The target is a carrier domain-containing protein from Candidatus Chisholmbacteria, possibly just one domain of it. The site is a mostly helical surface near the start of its chain.

Target sequence: MNPADNQGNQLNQELKIKSILSDHLGIAVQDLTPNADLREDLNAEELEIADLLMKLEKELAIRISREDAKRIKTVGDILEYFQD

Starting design, a 94-residue minibinder: SDDYREFLKMEVQKLIELFKKEGVDPEIIEEIEKAKNNENITYVSVMRLFLDILEKLDPKLQKILFKFVDKFEDAAKEFIEENGIDPEEAEEEN

This is the structural model for those sequences.
């Protein structure tokens, strides 16, 4: 896949991820900074995070392994996981 | 190709008209107009524009932009398919 195609897809995925996060968590995009911790900063409960990750899997057609789900703590972690 | 660039400019013009109707800050409108008038407009530059302005919008306008982006994605896919453009080539063109 050439870099220009990958770059366009990555930006599109970033927009989709931010849309899903904003809608699911009820949070303005300005608060979805890469370092924002889902639990500490965005006040997401464990069930909300599980539902969020399931919605992301469905909408982006990508599976998130149980091990990788445990490592996801911030908005940046989500963005990085789906960009590759 | 020039046809795809004109398609992109027309889609960005639709966003300008929508945001003017919604009363969006004129400074944001001007930023969008500059991106539309760039000779080297590409799919990537339009997506970067969407991300850049997203942070400047209130939550109501953010939802409007997200819906616009979804329609833009569908329109771009349809344009590429109807005009026989290789999807990889379309993403590489300026």
């Amino acid at each position: 896949m050439n870099p220009a195609d990958n770059q366009g897809n990555q930006l599109n995925q970033e927009l989709k991820i931010k849309s899903i996060l904003s809608d699911h968590l009820g949070i303005a995009v300005q608060d979805l900074t890469p370092n924002a911790d889902l639990r500490e900063d965005l006040n997401a409960e464990e069930l909300e995070i599980a539902d969020l990750l399931m919605k992301l899997e469905k909408e982006l057609a990508i599976r998130i392994s149980r091990e990788d789900a445990k490592r996801i703590k911030t908005v940046g972690d989500i963005l990085e996981y789906f960009q590759d | 190709s020039d046809d795809y660039r004109e398609f992109l400019k027309m889609e960005v013009q639709k966003l300008i008209e929508l945001f003017k109707k919604e009363g969006v800050d004129p400074e944001i409108i001007e930023e969008i107009e500059k991106a539309k008038n760039n000779e080297n407009i590409t799919y990537v530059s339009v997506m970067r524009l969407f991300l850049d302005i997203l942070e400047k919008l209130d939550p109501k306008l953010q939802k409007i932009l997200f819906k616009f982006v979804d329609k833009f994605e569908d329109a771009a896919k349809e344009f590429i398919e109807e005009n026989g453009i290789d999807p990889e080539e379309a993403e590489e063109e300026n």

All structures and binding effects here are computed rather than measured. The binder lays helices 3 and 4 against target L11, L15 and V29 and their polar neighbours. Each variant mutates the working design, meaning the best binder so far, and is compared with it.

## Variant 1: F66I and E92R

Problem: On helix 4, binder F66 rests against target K18, S19 and V29. On helix 5, E92 grazes target A4. Do F66I and E92R strengthen the binder's hold?

Solution: No, predicted binding gets far weaker, and no reliable pose emerges. Losing the broad aromatic ring is a plausible cause, though the two mutations cannot be separated.

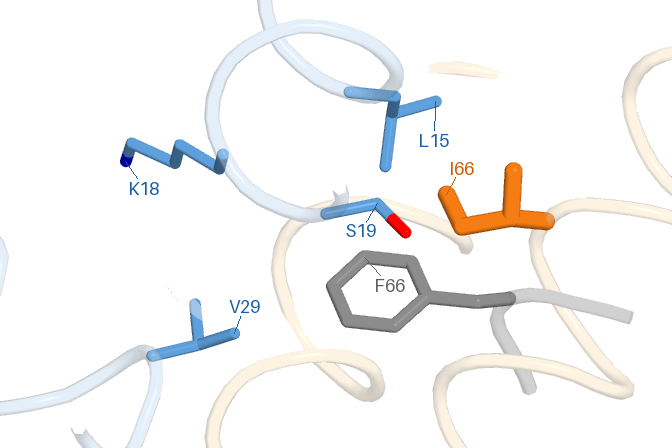
F66I beside target L15, K18, S19 and V29, with the old side chain gray, the new one orange and target residues blue. Here and below, any dashes link polar atoms that lie close in one sampled model; some don't hold up in repeat predictions, and the text doesn't count them.

## Variant 2: V44Q and L54W

Problem: On helix 3, binder V44 meets target Q7, and L54 meets target V29. Is V44Q with L54W harmful or helpful?

Solution: Very harmful, by prediction, and the binder cannot be placed with confidence. Tryptophan may be too bulky here, or the polar glutamine may be responsible.

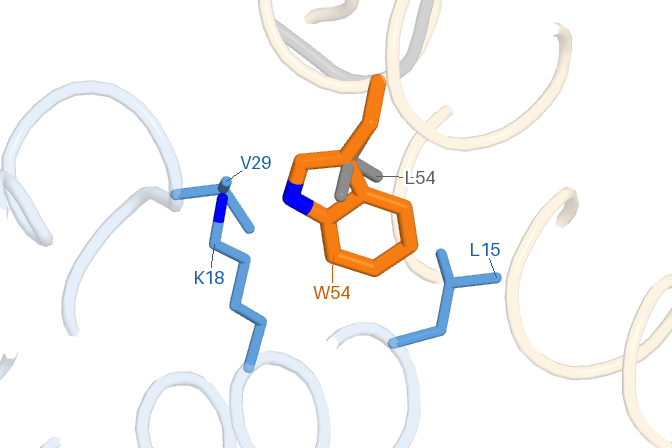
L54W, laid onto the earlier design's pose, with target L15, K18 and V29.

## Variant 3: L51Q

Problem: Binder L51, on helix 3, nestles against target L11, E14 and L15. Were the binder to carry L51Q, how would it fare?

Solution: Likely far worse than the working design, with no dependable pose computed. A polar amide probably makes a poor partner for the target's two leucines.

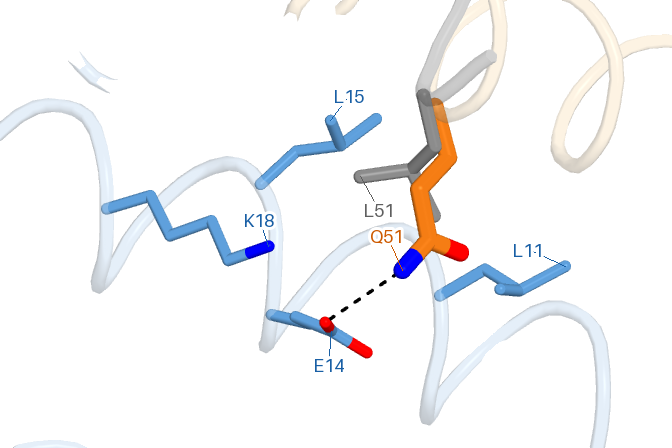
L51Q with target L11, E14, L15 and K18.

## Variant 4: E73N

Problem: Binder E73, on helix 4, only brushes target N12. Characterise the binding outcome of E73N.

Solution: Improved predicted binding, so E73N joins the working design. The new asparagine hydrogen-bonds to target N12. Its neutral amide can both donate and accept hydrogen bonds, which may suit this partner better than glutamate's longer, charged side chain.

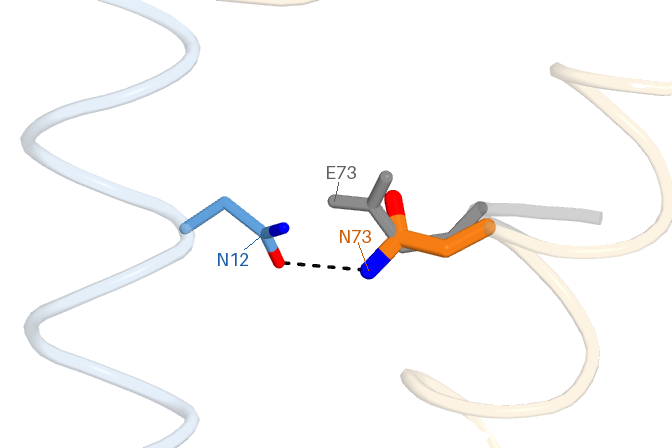
E73N with target N12.

## Variant 5: N38S

Problem: Binder N38 lies in a loop and makes no lasting target contact. Does N38S strengthen the hold?

Solution: No, predicted binding stays roughly where it was, and N38 remains. Serine finds no steady partner either, which probably explains the tie.

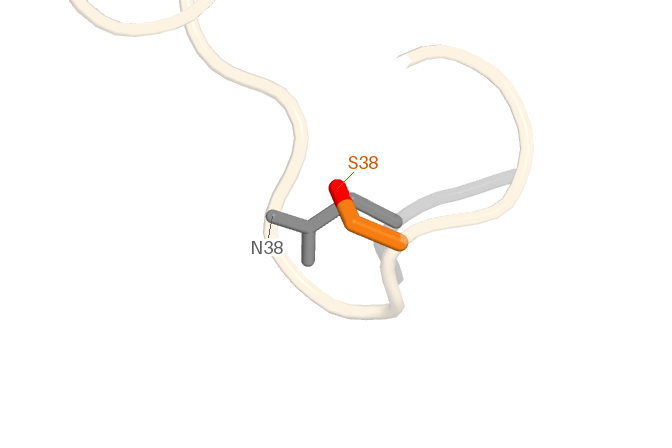
N38S, with no target residue near enough to draw.

## Variant 6: V44I and E55K

Problem: On helix 3, binder V44 leans on target Q7, while E55 makes a backbone hydrogen bond to target Q30. Is V44I with E55K harmful or helpful?

Solution: Harmful, the prediction suggests. I44 only skims target D5, Q7, G8 and L11, and K55 keeps the backbone bond. Either looser packing or the charge reversal could account for the loss.

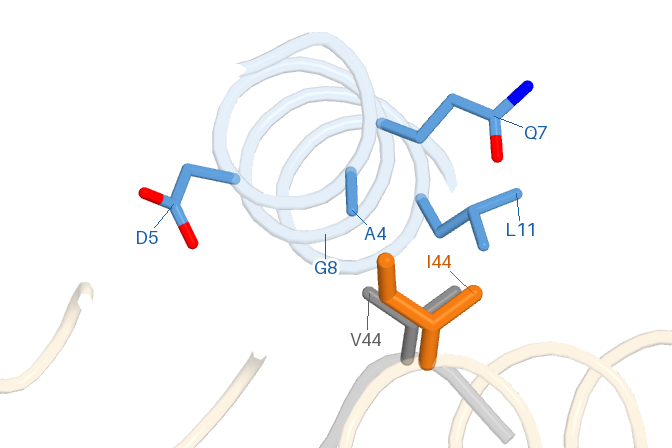
V44I with target A4, D5, Q7, G8 and L11.

## Variant 7: L54F and E55I

Problem: Binder L54 sits against target V29, and the E55 backbone bonds to target Q30. Were the binder to carry L54F and E55I, how would it fare?

Solution: Far worse is the expectation, and no trustworthy pose appears. A second setback involving an aromatic at position 54 suggests limited room, although neither variant tests that mutation alone.

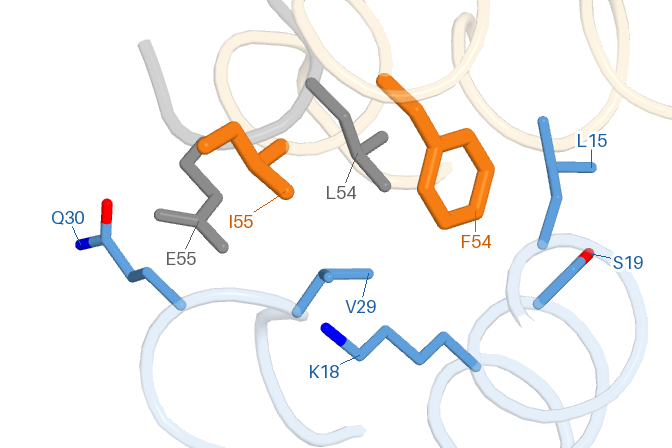
L54F and E55I with target L15, K18, S19, V29 and Q30.

## Variant 8: N37D

Problem: Binder N37, on helix 2, has no stable contact with the target. Characterise the binding outcome of N37D.

Solution: Essentially unchanged predicted binding, so N37 stays. Aspartate also makes no steady contact, and its charge is probably too distant to matter.

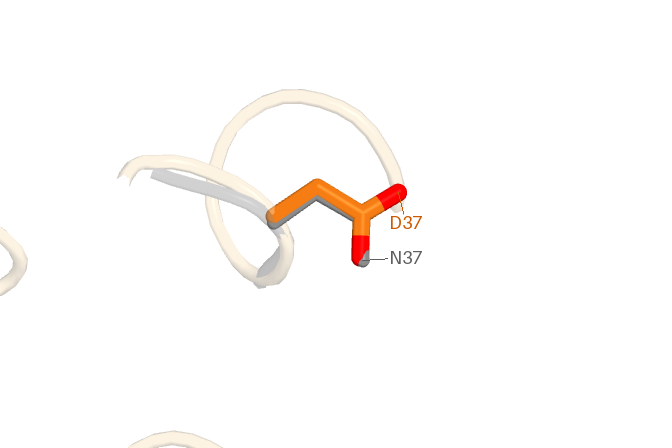
N37D, with no target residue close enough to show.

## Variant 9: N73S

Problem: Binder N73 hydrogen-bonds to target N12 from helix 4. Does N73S strengthen the hold?

Solution: No, modelled binding gets weaker. Serine still bonds to target N12, but the pose shifts: binder V69 meets target L15, and binder Q62 loses its hydrogen bond to the backbone of target V29. The shorter side chain may preserve its own bond at a cost to the fit elsewhere.

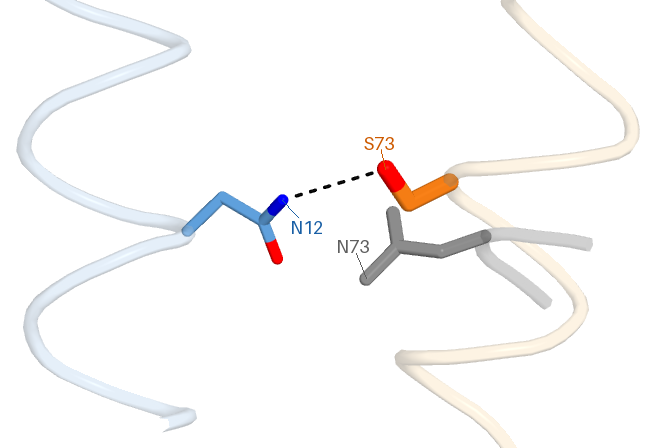
N73S with target N12.

## Variant 10: L54V

Problem: Binder L54, late in helix 3, presses against target V29. Is L54V harmful or helpful?

Solution: Helpful, by prediction, and L54V is carried forward. Valine keeps the contact with target V29, while binder D70 gains a salt bridge to target K16. A smaller hydrophobic side chain may let the helices settle better, consistent with the poor showing of both aromatic variants here.

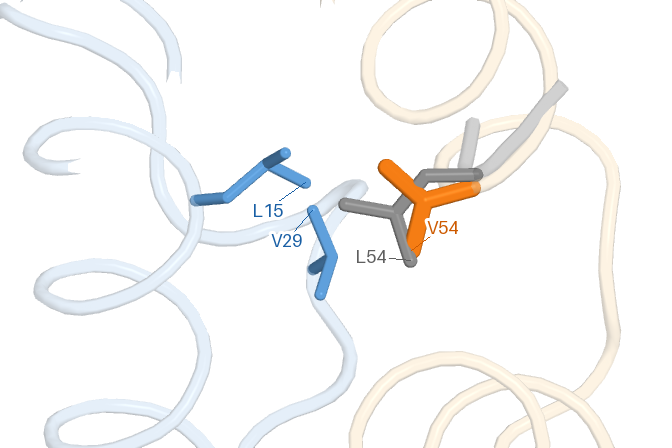
L54V with target L15 and V29.

## Variant 11: R48V and Q62N

Problem: Binder R48, on helix 3, lies against target L11. On helix 4, Q62 touches target V29 and hydrogen-bonds to its backbone and to target Q30. How would a binder carrying R48V and Q62N fare?

Solution: Likely far worse than the working design, as modelled. V48 hardly reaches target L11, and N62 merely grazes target A28 and V29. Binder P59 gains contact with target A28, and binder K63 a salt bridge to target D23, but binder E55, F66 and D70 lose their links to target Q30, K18 and K16, respectively. Both replacements may be too short, though their shares of the loss are unknown.

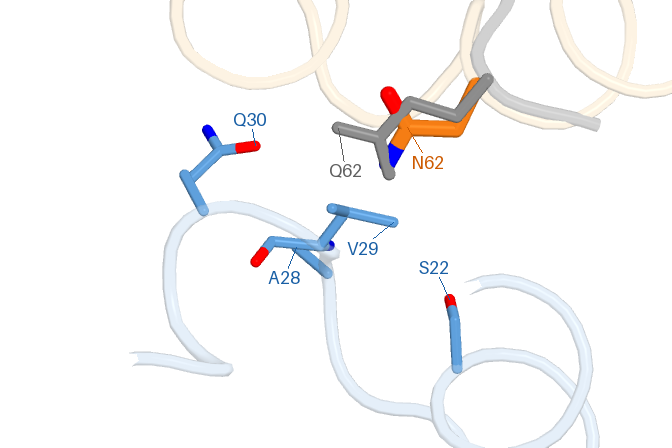
Q62N with target S22, A28, V29 and Q30.

## Variant 12: P87L

Problem: Binder P87, in a loop, lightly touches target D5. Characterise the binding outcome of P87L.

Solution: Impaired predicted binding. Leucine makes no steady target contact. Losing so faint a touch hardly explains the result; perhaps proline's rigid ring helps shape the loop.

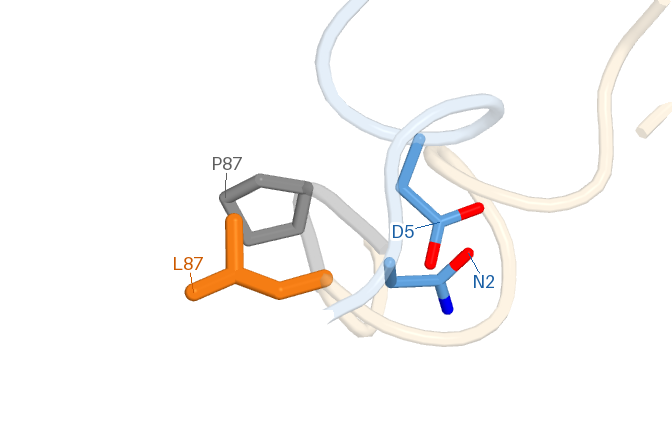
P87L with target N2 and D5.

## Variant 13: E91I

Problem: Binder E91, on helix 5, sits near target D5, and both are negative. Does E91I strengthen the hold?

Solution: No, computed binding stays about level, and E91 remains. Isoleucine removes the like-charge pairing and just brushes target D5. Any repulsion may already be softened by surrounding water.

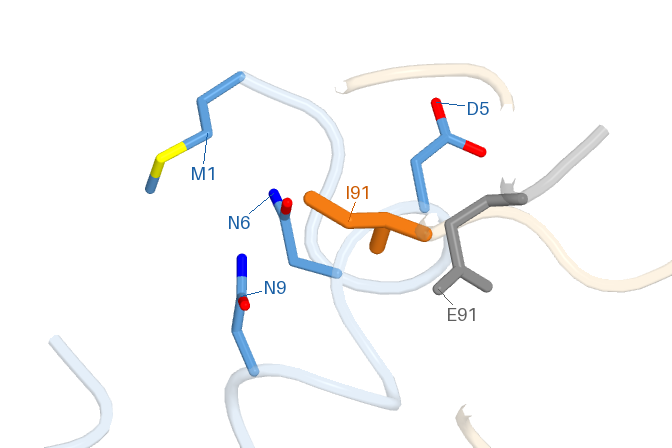
E91I with target M1, D5, N6 and N9.

## Variant 14: V44L

Problem: Binder V44, on helix 3, rests on target Q7. Is V44L harmful or helpful?

Solution: Neither, according to the prediction, so V44 stays. Leucine covers target Q7, G8 and L11, while binder F66 trades target K18 for L15. The wider contact brings no evident gain, perhaps because the rearrangement offsets it.

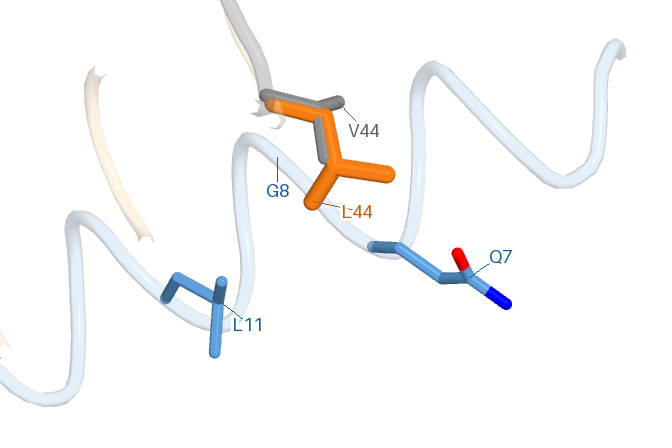
V44L with target Q7, G8 and L11.

## Variant 15: E91Y

Problem: Binder E91 still holds its negative charge near target D5. Were the binder to carry E91Y, how would it fare?

Solution: Predicted to be on par with the working design, which is kept. Tyrosine only skims target N6, G8 and N9. With isoleucine also making little difference, this position seems peripheral.

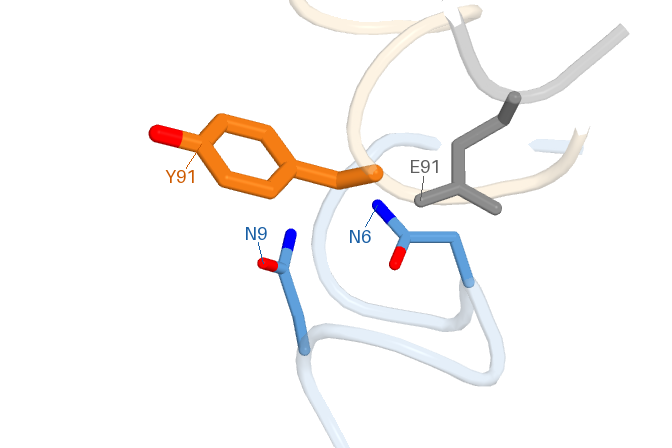
E91Y, with the old binder laid onto the new pose, beside target N6 and N9.

## Variant 16: L51K

Problem: From helix 3, binder L51 contacts target L11, L15 and the acidic E14. Characterise the binding outcome of L51K.

Solution: Severely impaired predicted binding. Lysine lies against target E14 and forms a salt bridge with it, but gives up both leucines. Binder F66 moves from target K18 to L15, and binder D70 loses its bridge to target K16. As with L51Q, the likely cost is lost hydrophobic packing, which the new charge pair does not repay.

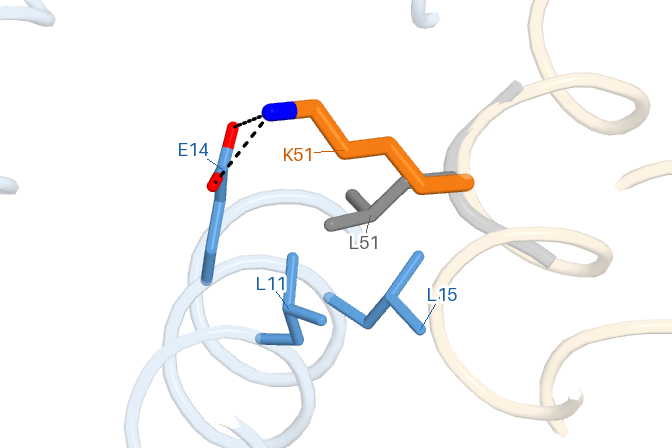
L51K with target L11, E14 and L15.

## Variant 17: M47L and E55V

Problem: On helix 3, binder M47 touches target L11 and N12. Binder E55 now has a salt bridge to target K18 as well as its backbone bond to target Q30. Do M47L and E55V strengthen the hold?

Solution: Yes, they strengthen predicted binding, and both enter the working design. L47 fits against target G8, L11, N12 and L15, while V55 rests on target Q30 in place of the polar links. Binder Y43 exchanges contact with target G8 for a hydrogen bond to target N12, and binder F66 gains target L15. Fuller coverage of the target's leucines may outweigh the lost bonds, but neither mutation can be credited alone.

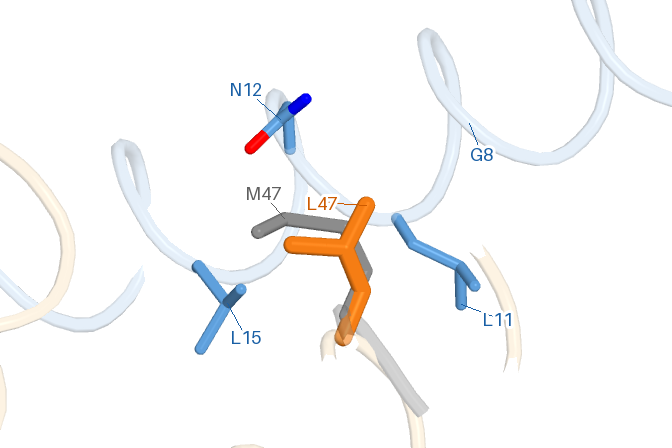
M47L with target G8, L11, N12 and L15.

## Variant 18: L47N and F50R

Problem: Binder L47 spans target G8, L11, N12 and L15. One helical turn along, F50 also meets target L15. Is L47N with F50R harmful or helpful?

Solution: Very harmful, as computed. N47 hydrogen-bonds to the backbone of target G8 and retains the other contacts, and R50 still reaches target L15. Binder Y43 returns from target N12 to G8, and binder F66 loses target K18. Burying polar or charged groups against leucines probably costs more than the new bond provides, though either mutation could dominate.

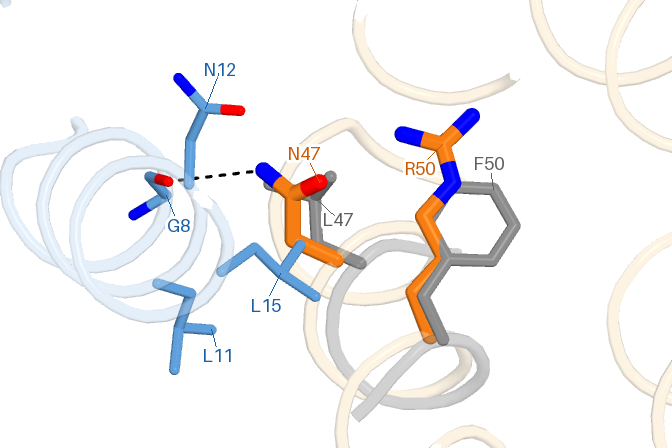
L47N and F50R with target G8, L11, N12 and L15.

## Variant 19: K63R

Problem: Binder K63, on helix 4, makes glancing contact with target D23. Were the binder to carry K63R, how would it fare?

Solution: Likely level with the working design in predicted binding, so K63 stays. Arginine forms no lasting target contact, suggesting that this charge pair contributes little in this pose.

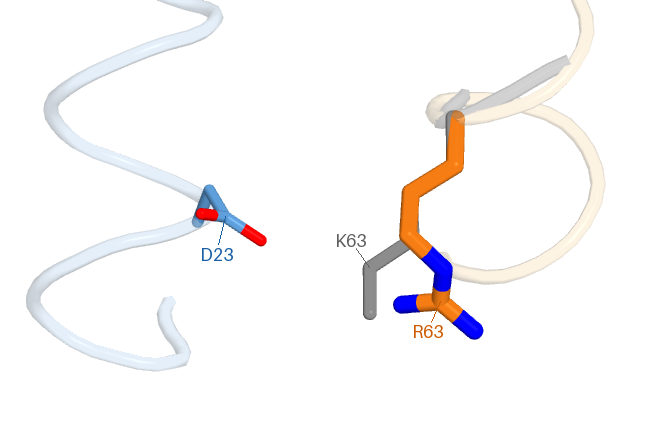
K63R with target D23.

## What the target wants

The best design overall is variant 17, carrying M47L, L54V, E55V and E73N. It is predicted to bind far better than the start, and its interface is modelled with confidence.

Final sequence: SDDYREFLKMEVQKLIELFKKEGVDPEIIEEIEKAKNNENITYVSVLRLFLDIVVKLDPKLQKILFKFVDKFNDAAKEFIEENGIDPEEAEEEN

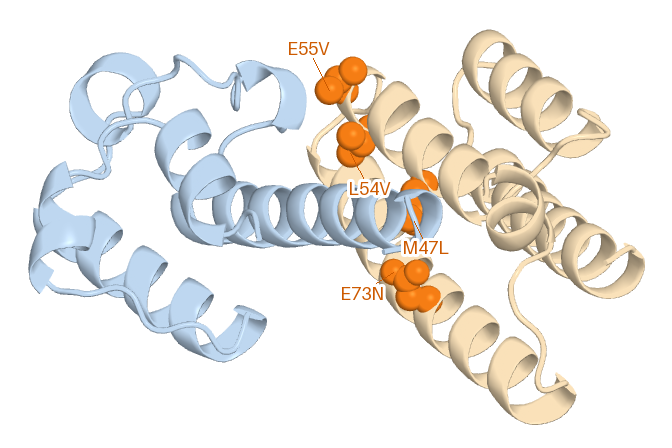
The whole final complex, with the target pale blue, the binder pale orange and side chains that differ from the start as orange spheres.

The predictions favor a hydrophobic face on binder helix 3, with L47, F50 and L51 covering target L11 and L15. The evidence is clearest at position 51, where both glutamine and lysine are very costly. At binder position 54, compact valine suits target V29. V55 beside target Q30 and L47 are supported only as a pair.

On binder helix 4, the predictions favor asparagine over glutamate or serine at position 73, facing target N12. The best design also keeps Q62, bonding to target V29 and Q30, and the aromatic F66, although neither is mutated alone. Binder Y43, V44 and R48 complete the interface, with leucine tolerated at 44.

The predictions argue against polar or charged groups facing the target's leucines, even when they add a bond, and against replacing binder P87 with leucine. Less certainly, they discourage aromatics at 54 and shorter side chains at 48, 62 and 66. The mutations tried at binder positions 37, 38, 63 and 91 offer no expected gain.